Side-chain requirements of a minibinder for an Anaerococcus zinc ribbon domain-containing protein

A phenylalanine flanked by a valine and a serine stands out near the amino terminus of the target, a zinc ribbon domain-containing protein from Anaerococcus. It lies at the hydrophobic end of a helical site that continues through small side chains into a stretch rich in lysine. All structures and changes in binding described here were predicted by computation, and none was measured.

The target sequence was: MDFLDGVFSKVSKASNKVSESAKTKLEESKLRKEYKNLEEEMNEALRLLGCEVYDRLEKGESLPDFKEDRENIKSLYEKLTSLNSQINILTSATRKCPNCGAIYEANSNFCPICGQKREVDG

The starting minibinder, of 92 residues, was: DDDDEEDEDFAELRDLAEELADFIEEVIDELFDKRFPDIDEDRRERFMNLLRDFRRLARNAGSDEEAAQLISALQAMVNAFEFLIEELRKLQ

Predicted structure:
């Protein structure tokens, strides 16, 4: 491999690593934003359901089954679970414990195996 | 609140991109100062302008849109570097 081929290879490799890191981080950021938006939607649905239950009880009314509300909340929960799984898969390499190699839980600052505190995720 | 979380999310990317810019600058300096000292300075300056733009984006990337701009600028810089290498091969 001549000098110019070697130089191009080194720059190309370094550039590809940064490009892939950027694309992965951008995808993670988009998934986390979607998760946050759906979480807020589910929390609002739960709040409204709680308000409806409270209001009916204050009026002395019986409670309906709330089927439509329950189905909506279940749908949001399933979407959130799917998004959390996608985020876990996407970030598993960056969540590796430096002490024992286990994968940190997505929302944890401590290794589930050895207890090592996570330093990198801000 | 969202701005703080988004900016912190990209801190590692900013560091990696700045390190890459430093590395590429060292490579360019070696090429033009040591290996091809007689080459036209206009070619060096055009590439250095792209590198400067990339470095500015790297320092300031703090949102999804800015990260996407950084990815695009990186691709443009890599393409320009490839063309530079091909031009230098013609001088060998």
């Amino acid at each position: 491999m001549d000098f110019l081929d070697g130089v191009f290879s080194k720059v190309s490799k370094a550039s590809n690593k940064v490009s892939e890191s950027a694309k992965t981080k951008l995808e993670e950021s988009k998934l986390r934003k979607e998760y946050k938006n759906l979480e807020e939607e589910m929390n609002e649905a739960l709040r409204l359901l709680g308000c409806e239950v409270y209001d009916r009880l204050e009026k002395g009314e019986s409670l309906p089954d709330f089927k439509e509300d329950r189905e909506n909340i279940k749908s949001l929960y399933e979407k959130l679970t799917s998004l959390n799984s996608q985020i876990n898969i996407l970030t598993s390499a960056t969540r590796k414990c430096p002490n024992c190699g286990a994968i940190y839980e997505a929302n944890s600052n401590f290794c589930p195996i050895c207890g090592q505190k996570r330093e990198v995720d801000g | 609140d969202d701005d703080d979380e988004e900016d912190e999310d990209f801190a590692e990317l900013r560091d990696l991109a700045e390190e890459l810019a430093d590395f590429i600058e060292e490579v360019i300096d070696e090429l033009f100062d040591k290996r091809f000292p007689d080459i036209d300075e206009d070619r060096r300056e055009r590439f250095m302008n792209l590198l400067r733009d990339f470095r500015r984006l790297a320092r300031n990337a703090g949102s999804d849109e800015e990260a996407a701009q950084l990815i695009s600028a990186l691709q443009a810089m890599v393409n320009a570097f490839e063309f530079l290498i091909e031009e230098l091969r013609k001088l060998q």

The binder laid its first and third helices along the site, meeting that phenylalanine, target Phe8, with the third. Each candidate was made by mutating the baseline, the best binder found up to that point.

The first candidate, Glu6Arg/Asp9Ile/Val78His/Arg89Lys, pushed predicted binding upward. In the binder's first helix, Ile9 exchanged a hydrogen bond for packing against target Lys25, Glu28, Ser29 and Arg32, whose longer side chains offer hydrocarbon as well as charge. Binder position 6 gave up a salt bridge to target Lys33, now a nearby like charge, and hydrogen-bonded to Ser29. In the third helix, His78 reached target Phe8 and Ser12, while Lys89 kept the salt bridge to target Asp5. No mutation could be credited alone, and all four entered the baseline.

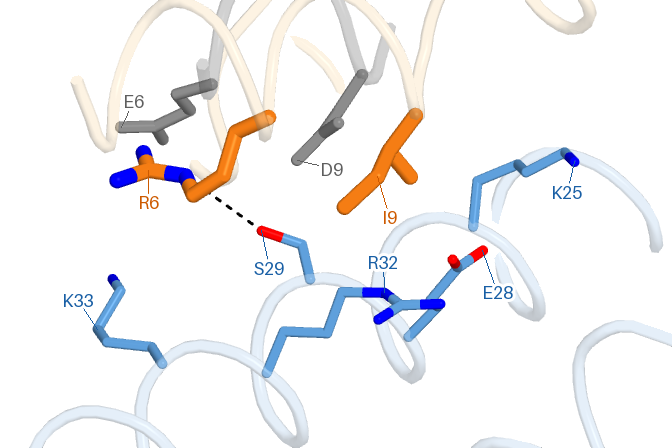
Asp9Ile and Glu6Arg, with old side chains in gray, new ones in orange, and target Lys25, Glu28, Ser29, Arg32 and Lys33 in blue. The close-ups each come from a single predicted structure, whose polar contacts are dashed; the description keeps to bonds found in a majority of the models.

As for Arg35His/Asp38Gly, it left predicted affinity about as it was, and was not retained. Histidine at the end of the first helix rested on target Phe3 as arginine had, and binder loop position 38 made no lasting contact in either form.

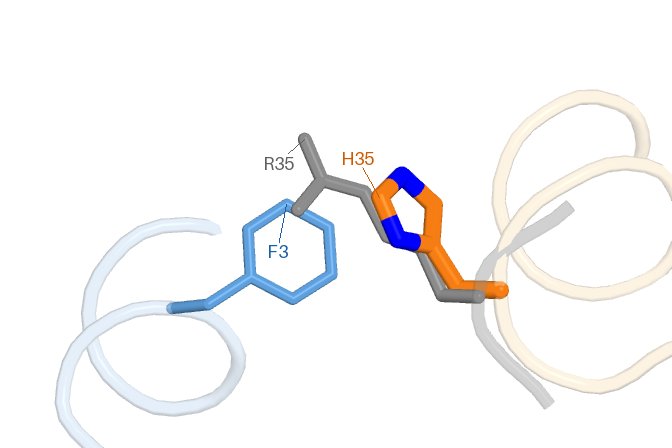
Arg35His beside target Phe3.

The Ile9Lys/Leu13Phe candidate was expected to bind more weakly than the baseline. Lysine replaced the broad packing of isoleucine with a hydrogen bond to target Ser29 and brought a positive charge near Lys33, plausibly a poor exchange. One turn along, binder Phe13 touched target Val18 and Ala22 instead of Ser21 and Ala22, with an effect that could not be separated.

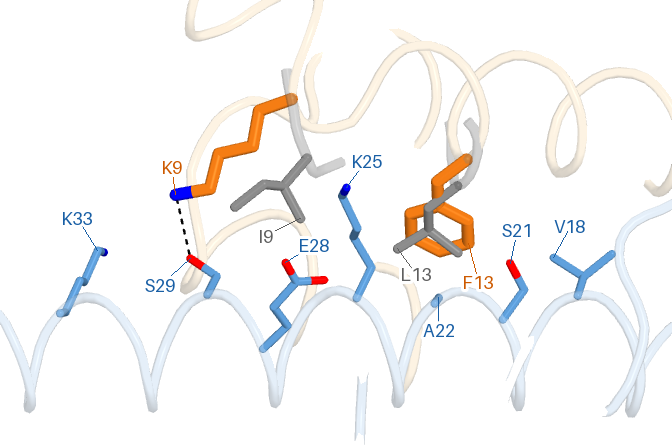
Ile9Lys and Leu13Phe with target Val18, Ala22, Ser29 and Lys33.

In essence, Arg35His/Leu74Asn moved predicted binding in neither direction, and the baseline stood. Binder His35 again lay against target Phe3. In the third helix, Leu74 had covered target Ser15, Val18 and Ser19, whereas asparagine hydrogen-bonded to the side chain and backbone of Ser15. On this serine-rich surface, polar bonds may have compensated for the lost packing.

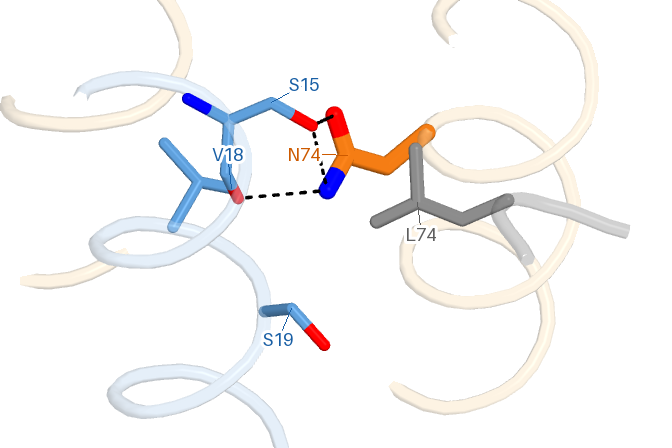
Leu74Asn with target Ser15, Val18 and Ser19.

In the case of Leu31Val/Phe81Arg, predicted affinity fell sharply. Binder Leu31 had met target Phe3, and binder Phe81 had sat among target Val7, Phe8 and Val11. The candidate could not be placed reliably, so its contacts were unknown. Forcing a charge into a hydrophobic patch was a likely cause, although the shorter valine may have contributed.

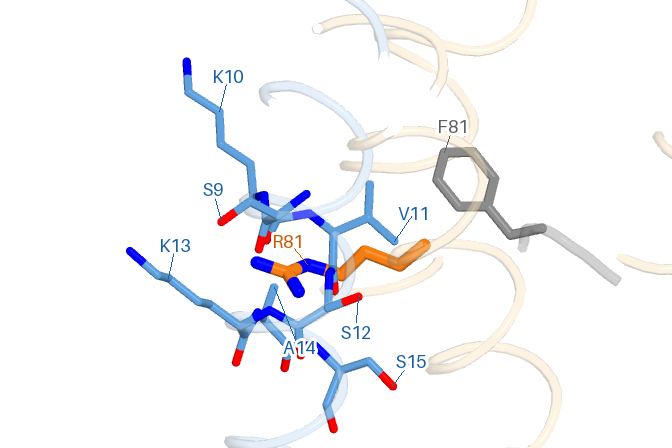
Phe81Arg laid onto the earlier design's pose, with target Lys10, Val11, Ser12 and Ser15.

The Asp2Gln/Leu13Met candidate was predicted to bind more strongly than the baseline. At the start of the first helix, glutamine surrendered a salt bridge to target Lys36 but hydrogen-bonded to Arg32 and lay against Arg32, Tyr35 and Lys36. Binder Asp3 took over the salt bridge. The flexible, unbranched methionine left target Ser21, kept Ala22 and reached Lys25 and Leu26. Either mutation could have supplied the gain, and both were carried into the new baseline.

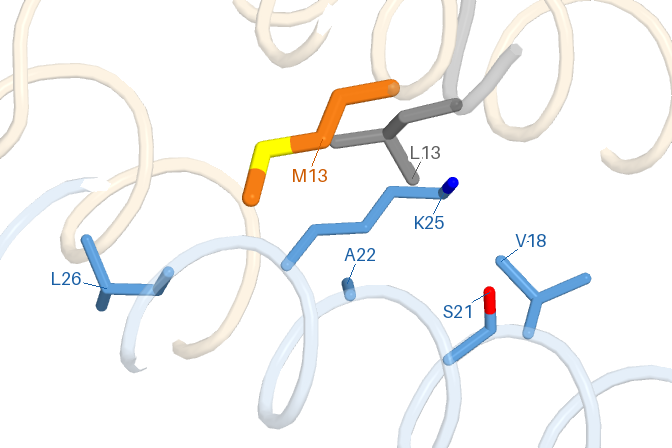
Leu13Met with target Val18, Ser21, Ala22, Lys25 and Leu26.

Leu74Gly/Leu88Ser drove computed binding steeply downward. Both third-helix leucines lost their packing, leaving glycine only grazing target Ser15 and serine scarcely reaching target Leu4. The missing hydrophobic surface probably mattered, and glycine may also have loosened the helix. Far away, binder Gln2 lost its hold on target Arg32 and Tyr35.

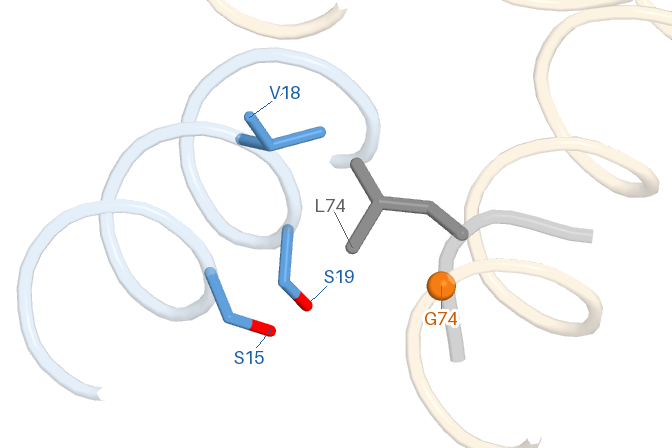
Leu74Gly with target Ser15, Val18 and Ser19.

With Leu16Glu/Phe36Ala/Ala68Gly/Gln92His, modelled affinity weakened. Binder Glu16 replaced packing on target Lys25 with a salt bridge and added a hydrogen bond to Ser21. However, the binder's loop residue 36 let go of target Leu4, and its terminal residue lost a hydrogen bond to the backbone of target Met1. Binder position 68 remained at the margin of target Leu26. The new polar contacts apparently did not repay the losses.

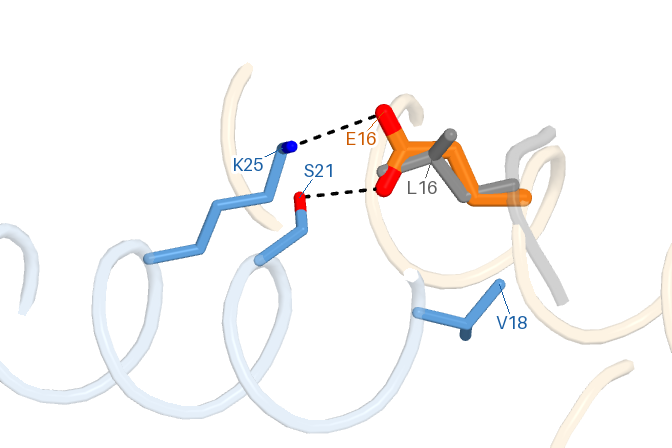
Leu16Glu with target Val18, Ser21 and Lys25.

The Arg6Gln/Asp64Glu candidate was expected to bind far more weakly than the baseline. Binder Arg6 had stretched along target Ser29, Arg32 and Lys33, bonding to both backbone and side chain of the serine, whereas glutamine kept only a hydrogen bond to that residue. Glu64, in the third helix, left target Leu26 for Lys30 and a salt bridge with Lys33. Binder Gln2 also lost contacts, suggesting that packing here mattered more than charge matching.

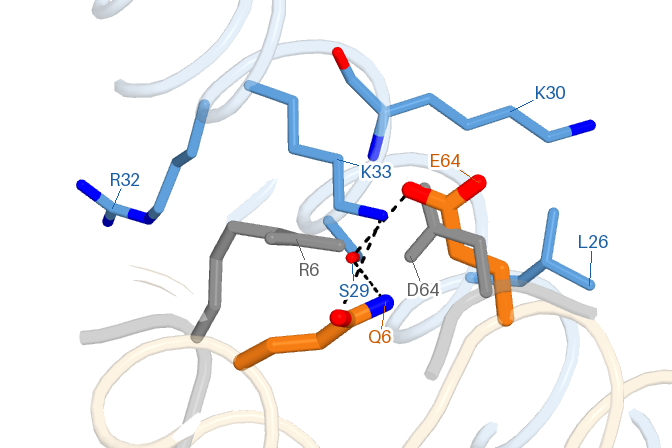
Asp64Glu and Arg6Gln with target Leu26, Ser29, Lys30, Arg32 and Lys33.

Put simply, Arg6Lys/Leu31Ala pushed predicted binding downward. Lysine stayed near the like charge of target Lys33 without the hydrogen bonds that arginine had made to Ser29, so positive charge alone seemed an inadequate substitute. Binder Ala31 still touched target Phe3, though its smaller surface may have added to the cost.

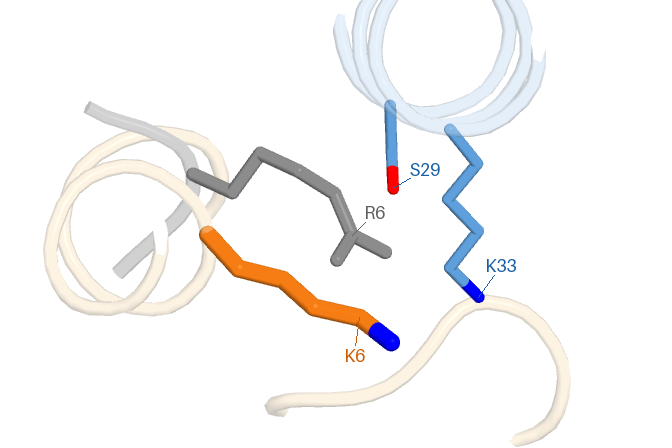
Arg6Lys, with the old binder laid onto the new pose, beside target Ser29 and Lys33.

For Met13Leu/Arg43Val/Ile71Leu/Leu74Asn, computed affinity declined. Restoring leucine at binder position 13 gave up target Lys25 and Leu26 for Val18 and Ser21, and binder Leu71 likewise shifted from target Leu26 to Ser19. Binder Asn74 again bonded to target Ser15, while position 43, in the second helix, stayed outside the interface. Since the asparagine had been tolerated earlier, uncovering target Leu26 was a reasonable suspect.

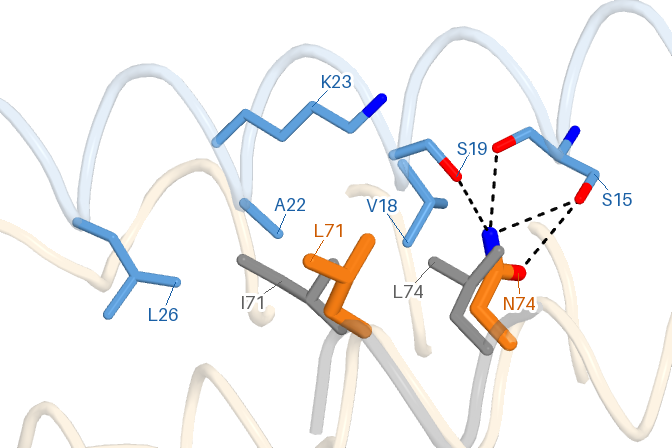
Leu74Asn and Ile71Leu with target Ser15, Val18, Ser19, Ala22, Lys23 and Leu26.

The Gln2Asn/Val27Ala/Leu31Phe/Arg35Tyr candidate was predicted to bind much more weakly than the baseline. It shortened the side chains that had met target Arg32 and Val11, and placed aromatic rings at both positions facing target Phe3. No dependable model of the complex emerged, so lost reach and crowding remained conjectures.

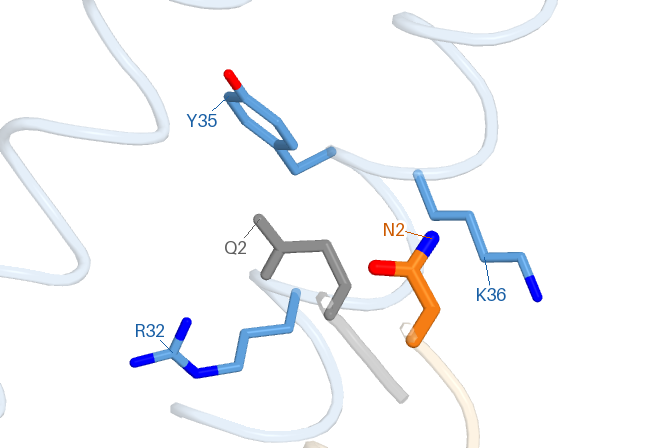
Gln2Asn with target Arg32, Tyr35 and Lys36.

Ile9Val/Phe10Pro/Glu82Phe/Leu88Asn sent modelled binding far downward, again without a trustworthy arrangement of the chains. Binder Ile9 and Phe10 had both touched target Ser29, while binder Glu82 and Leu88 had met target Phe8 and Leu4, respectively. Proline may have disrupted the first helix, and asparagine is a poor partner for leucine, but neither effect was isolated.

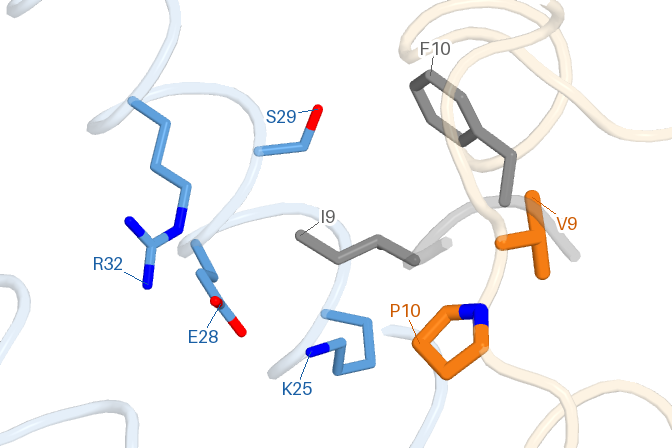
Ile9Val and Phe10Pro with target Lys25, Glu28, Ser29 and Arg32.

As for Ile9Glu/Gln92His, it lowered predicted affinity. Glutamate hydrogen-bonded to target Ser29 but lost the packing across Lys25, Glu28 and Ser29, and the terminal histidine released target Met1. Both charges at binder position 9 had now accompanied a decline, consistent with a preference for a hydrophobic side chain.

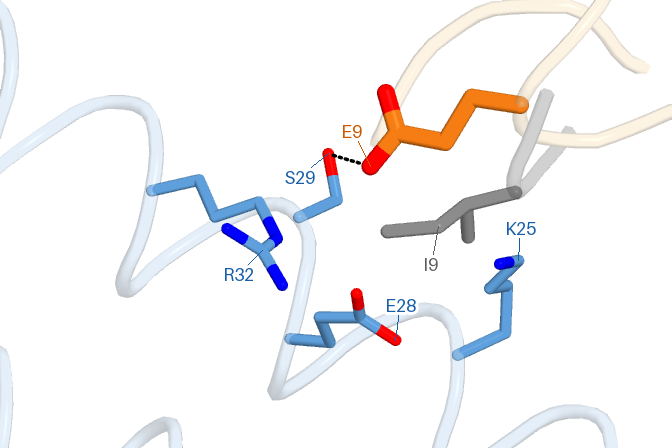
Ile9Glu with target Lys25, Glu28, Ser29 and Arg32.

The Phe23Tyr/Ala68Pro candidate was expected to show weaker binding than the baseline. Tyrosine, in the first helix, kept target Lys10 and Val11 but lost Ala14. Proline made fuller contact with target Leu26 than alanine had, yet may have strained the third helix. Binder Gln2 again parted from target Arg32 and Tyr35.

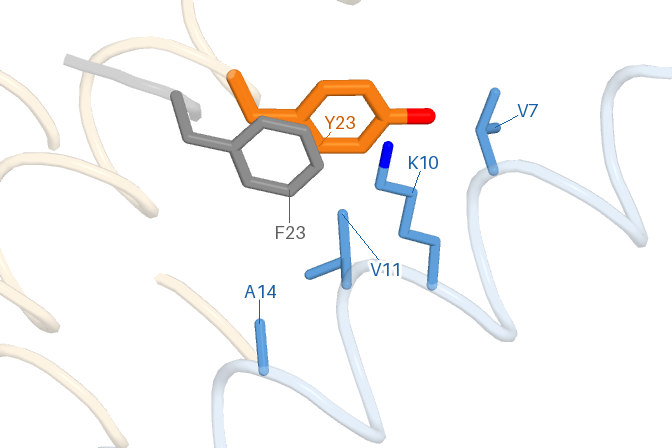
Phe23Tyr with target Val7, Lys10, Val11 and Ala14.

Asp3Glu/Gln92Gly essentially failed to move predicted binding, and was not adopted. Glutamate preserved the packing and salt bridge with target Lys36. Glycine lost the hydrogen bond to target Met1, which suggested that this terminal contact contributed little.

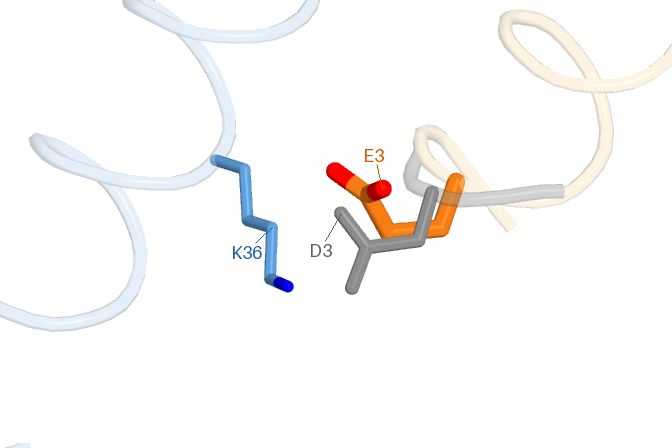
Asp3Glu beside target Lys36.

In the case of Leu16Glu/Leu74Ser, computed affinity weakened. Glutamate traded packing on target Lys25 for a hydrogen bond to Ser21, and serine traded packing on target Ser15, Val18 and Ser19 for a hydrogen bond to Ser15. Serine may have been too small to compensate as asparagine had, although Leu16Glu could equally have been responsible.

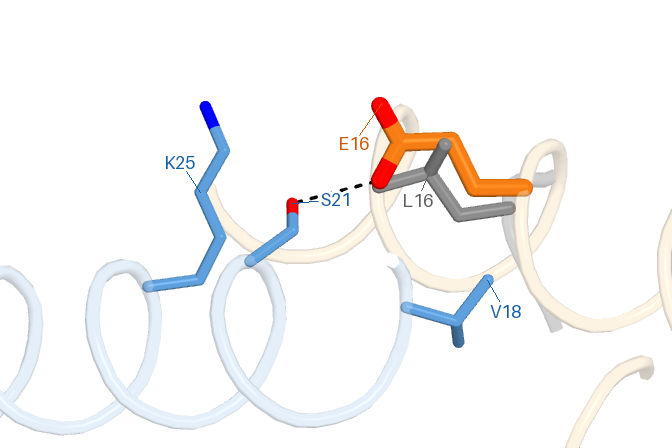
Leu16Glu shown against target Val18, Ser21 and Lys25.

The Phe23Leu/Asp64Glu candidate was predicted to bind less strongly than the baseline. Leucine, like tyrosine before it, lost target Ala14. Glutamate kept target Leu26 and Ser29 and added Lys30, while binder Gln2 lost target Arg32 and Tyr35. These contacts did not establish which mutation was at fault.

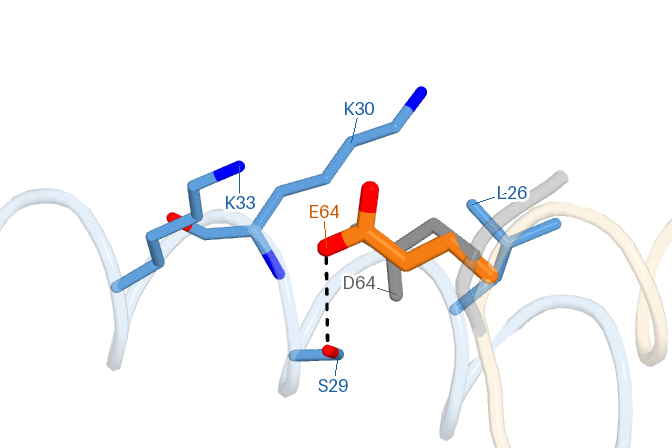
Asp64Glu with target Leu26, Ser29, Lys30 and Lys33.

The best design overall was therefore the sixth candidate, which carried Asp2Gln/Glu6Arg/Asp9Ile/Leu13Met/Val78His/Arg89Lys. It was predicted to bind far better than the starting design, and its interface was modelled with confidence.

Its sequence was: DQDDERDEIFAEMRDLAEELADFIEEVIDELFDKRFPDIDEDRRERFMNLLRDFRRLARNAGSDEEAAQLISALQAMHNAFEFLIEELKKLQ

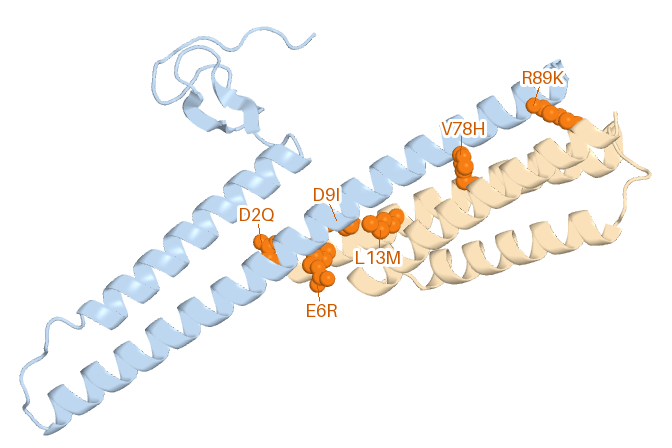
The final complex, with the target in pale blue, the binder in pale orange and side chains that differ from the start as orange spheres.

Because mutations always came in groups, the preferences of single positions remained inferences. At the target's hydrophobic end, formed by Phe3, Leu4, Val7, Phe8 and Val11, the predictions favored a nonpolar cover from binder Phe23, Val27, Leu31, Phe36, Phe81 and Leu88, alongside the unvaried Ile24 and Ile85. In the middle of the site, binder position 74 accepted leucine for packing or asparagine for hydrogen bonding to target Ser15, a residue that binder His78 also engaged. Binder positions 3, 35, 38 and 92 each tolerated a substitution.

At the charged end, the predictions favored side chains that lay along the target's own: isoleucine at binder position 9, Met13 and Ile71 over target Leu26, Arg6 and Asp64 of the binder bonded to target Ser29, and an acidic residue beside target Lys36. Glutamine at binder position 2 extended the interface to target Arg32 and Tyr35. That contact vanished in many candidates with weaker predicted binding, even after distant mutations, and may have been a symptom as much as a cause. The predictions disfavored combinations that put charge at binder positions 9 or 81, proline in a contacting helix, or very small residues in place of interface leucines, and an added salt bridge was no assurance of a gain where packing had been given up.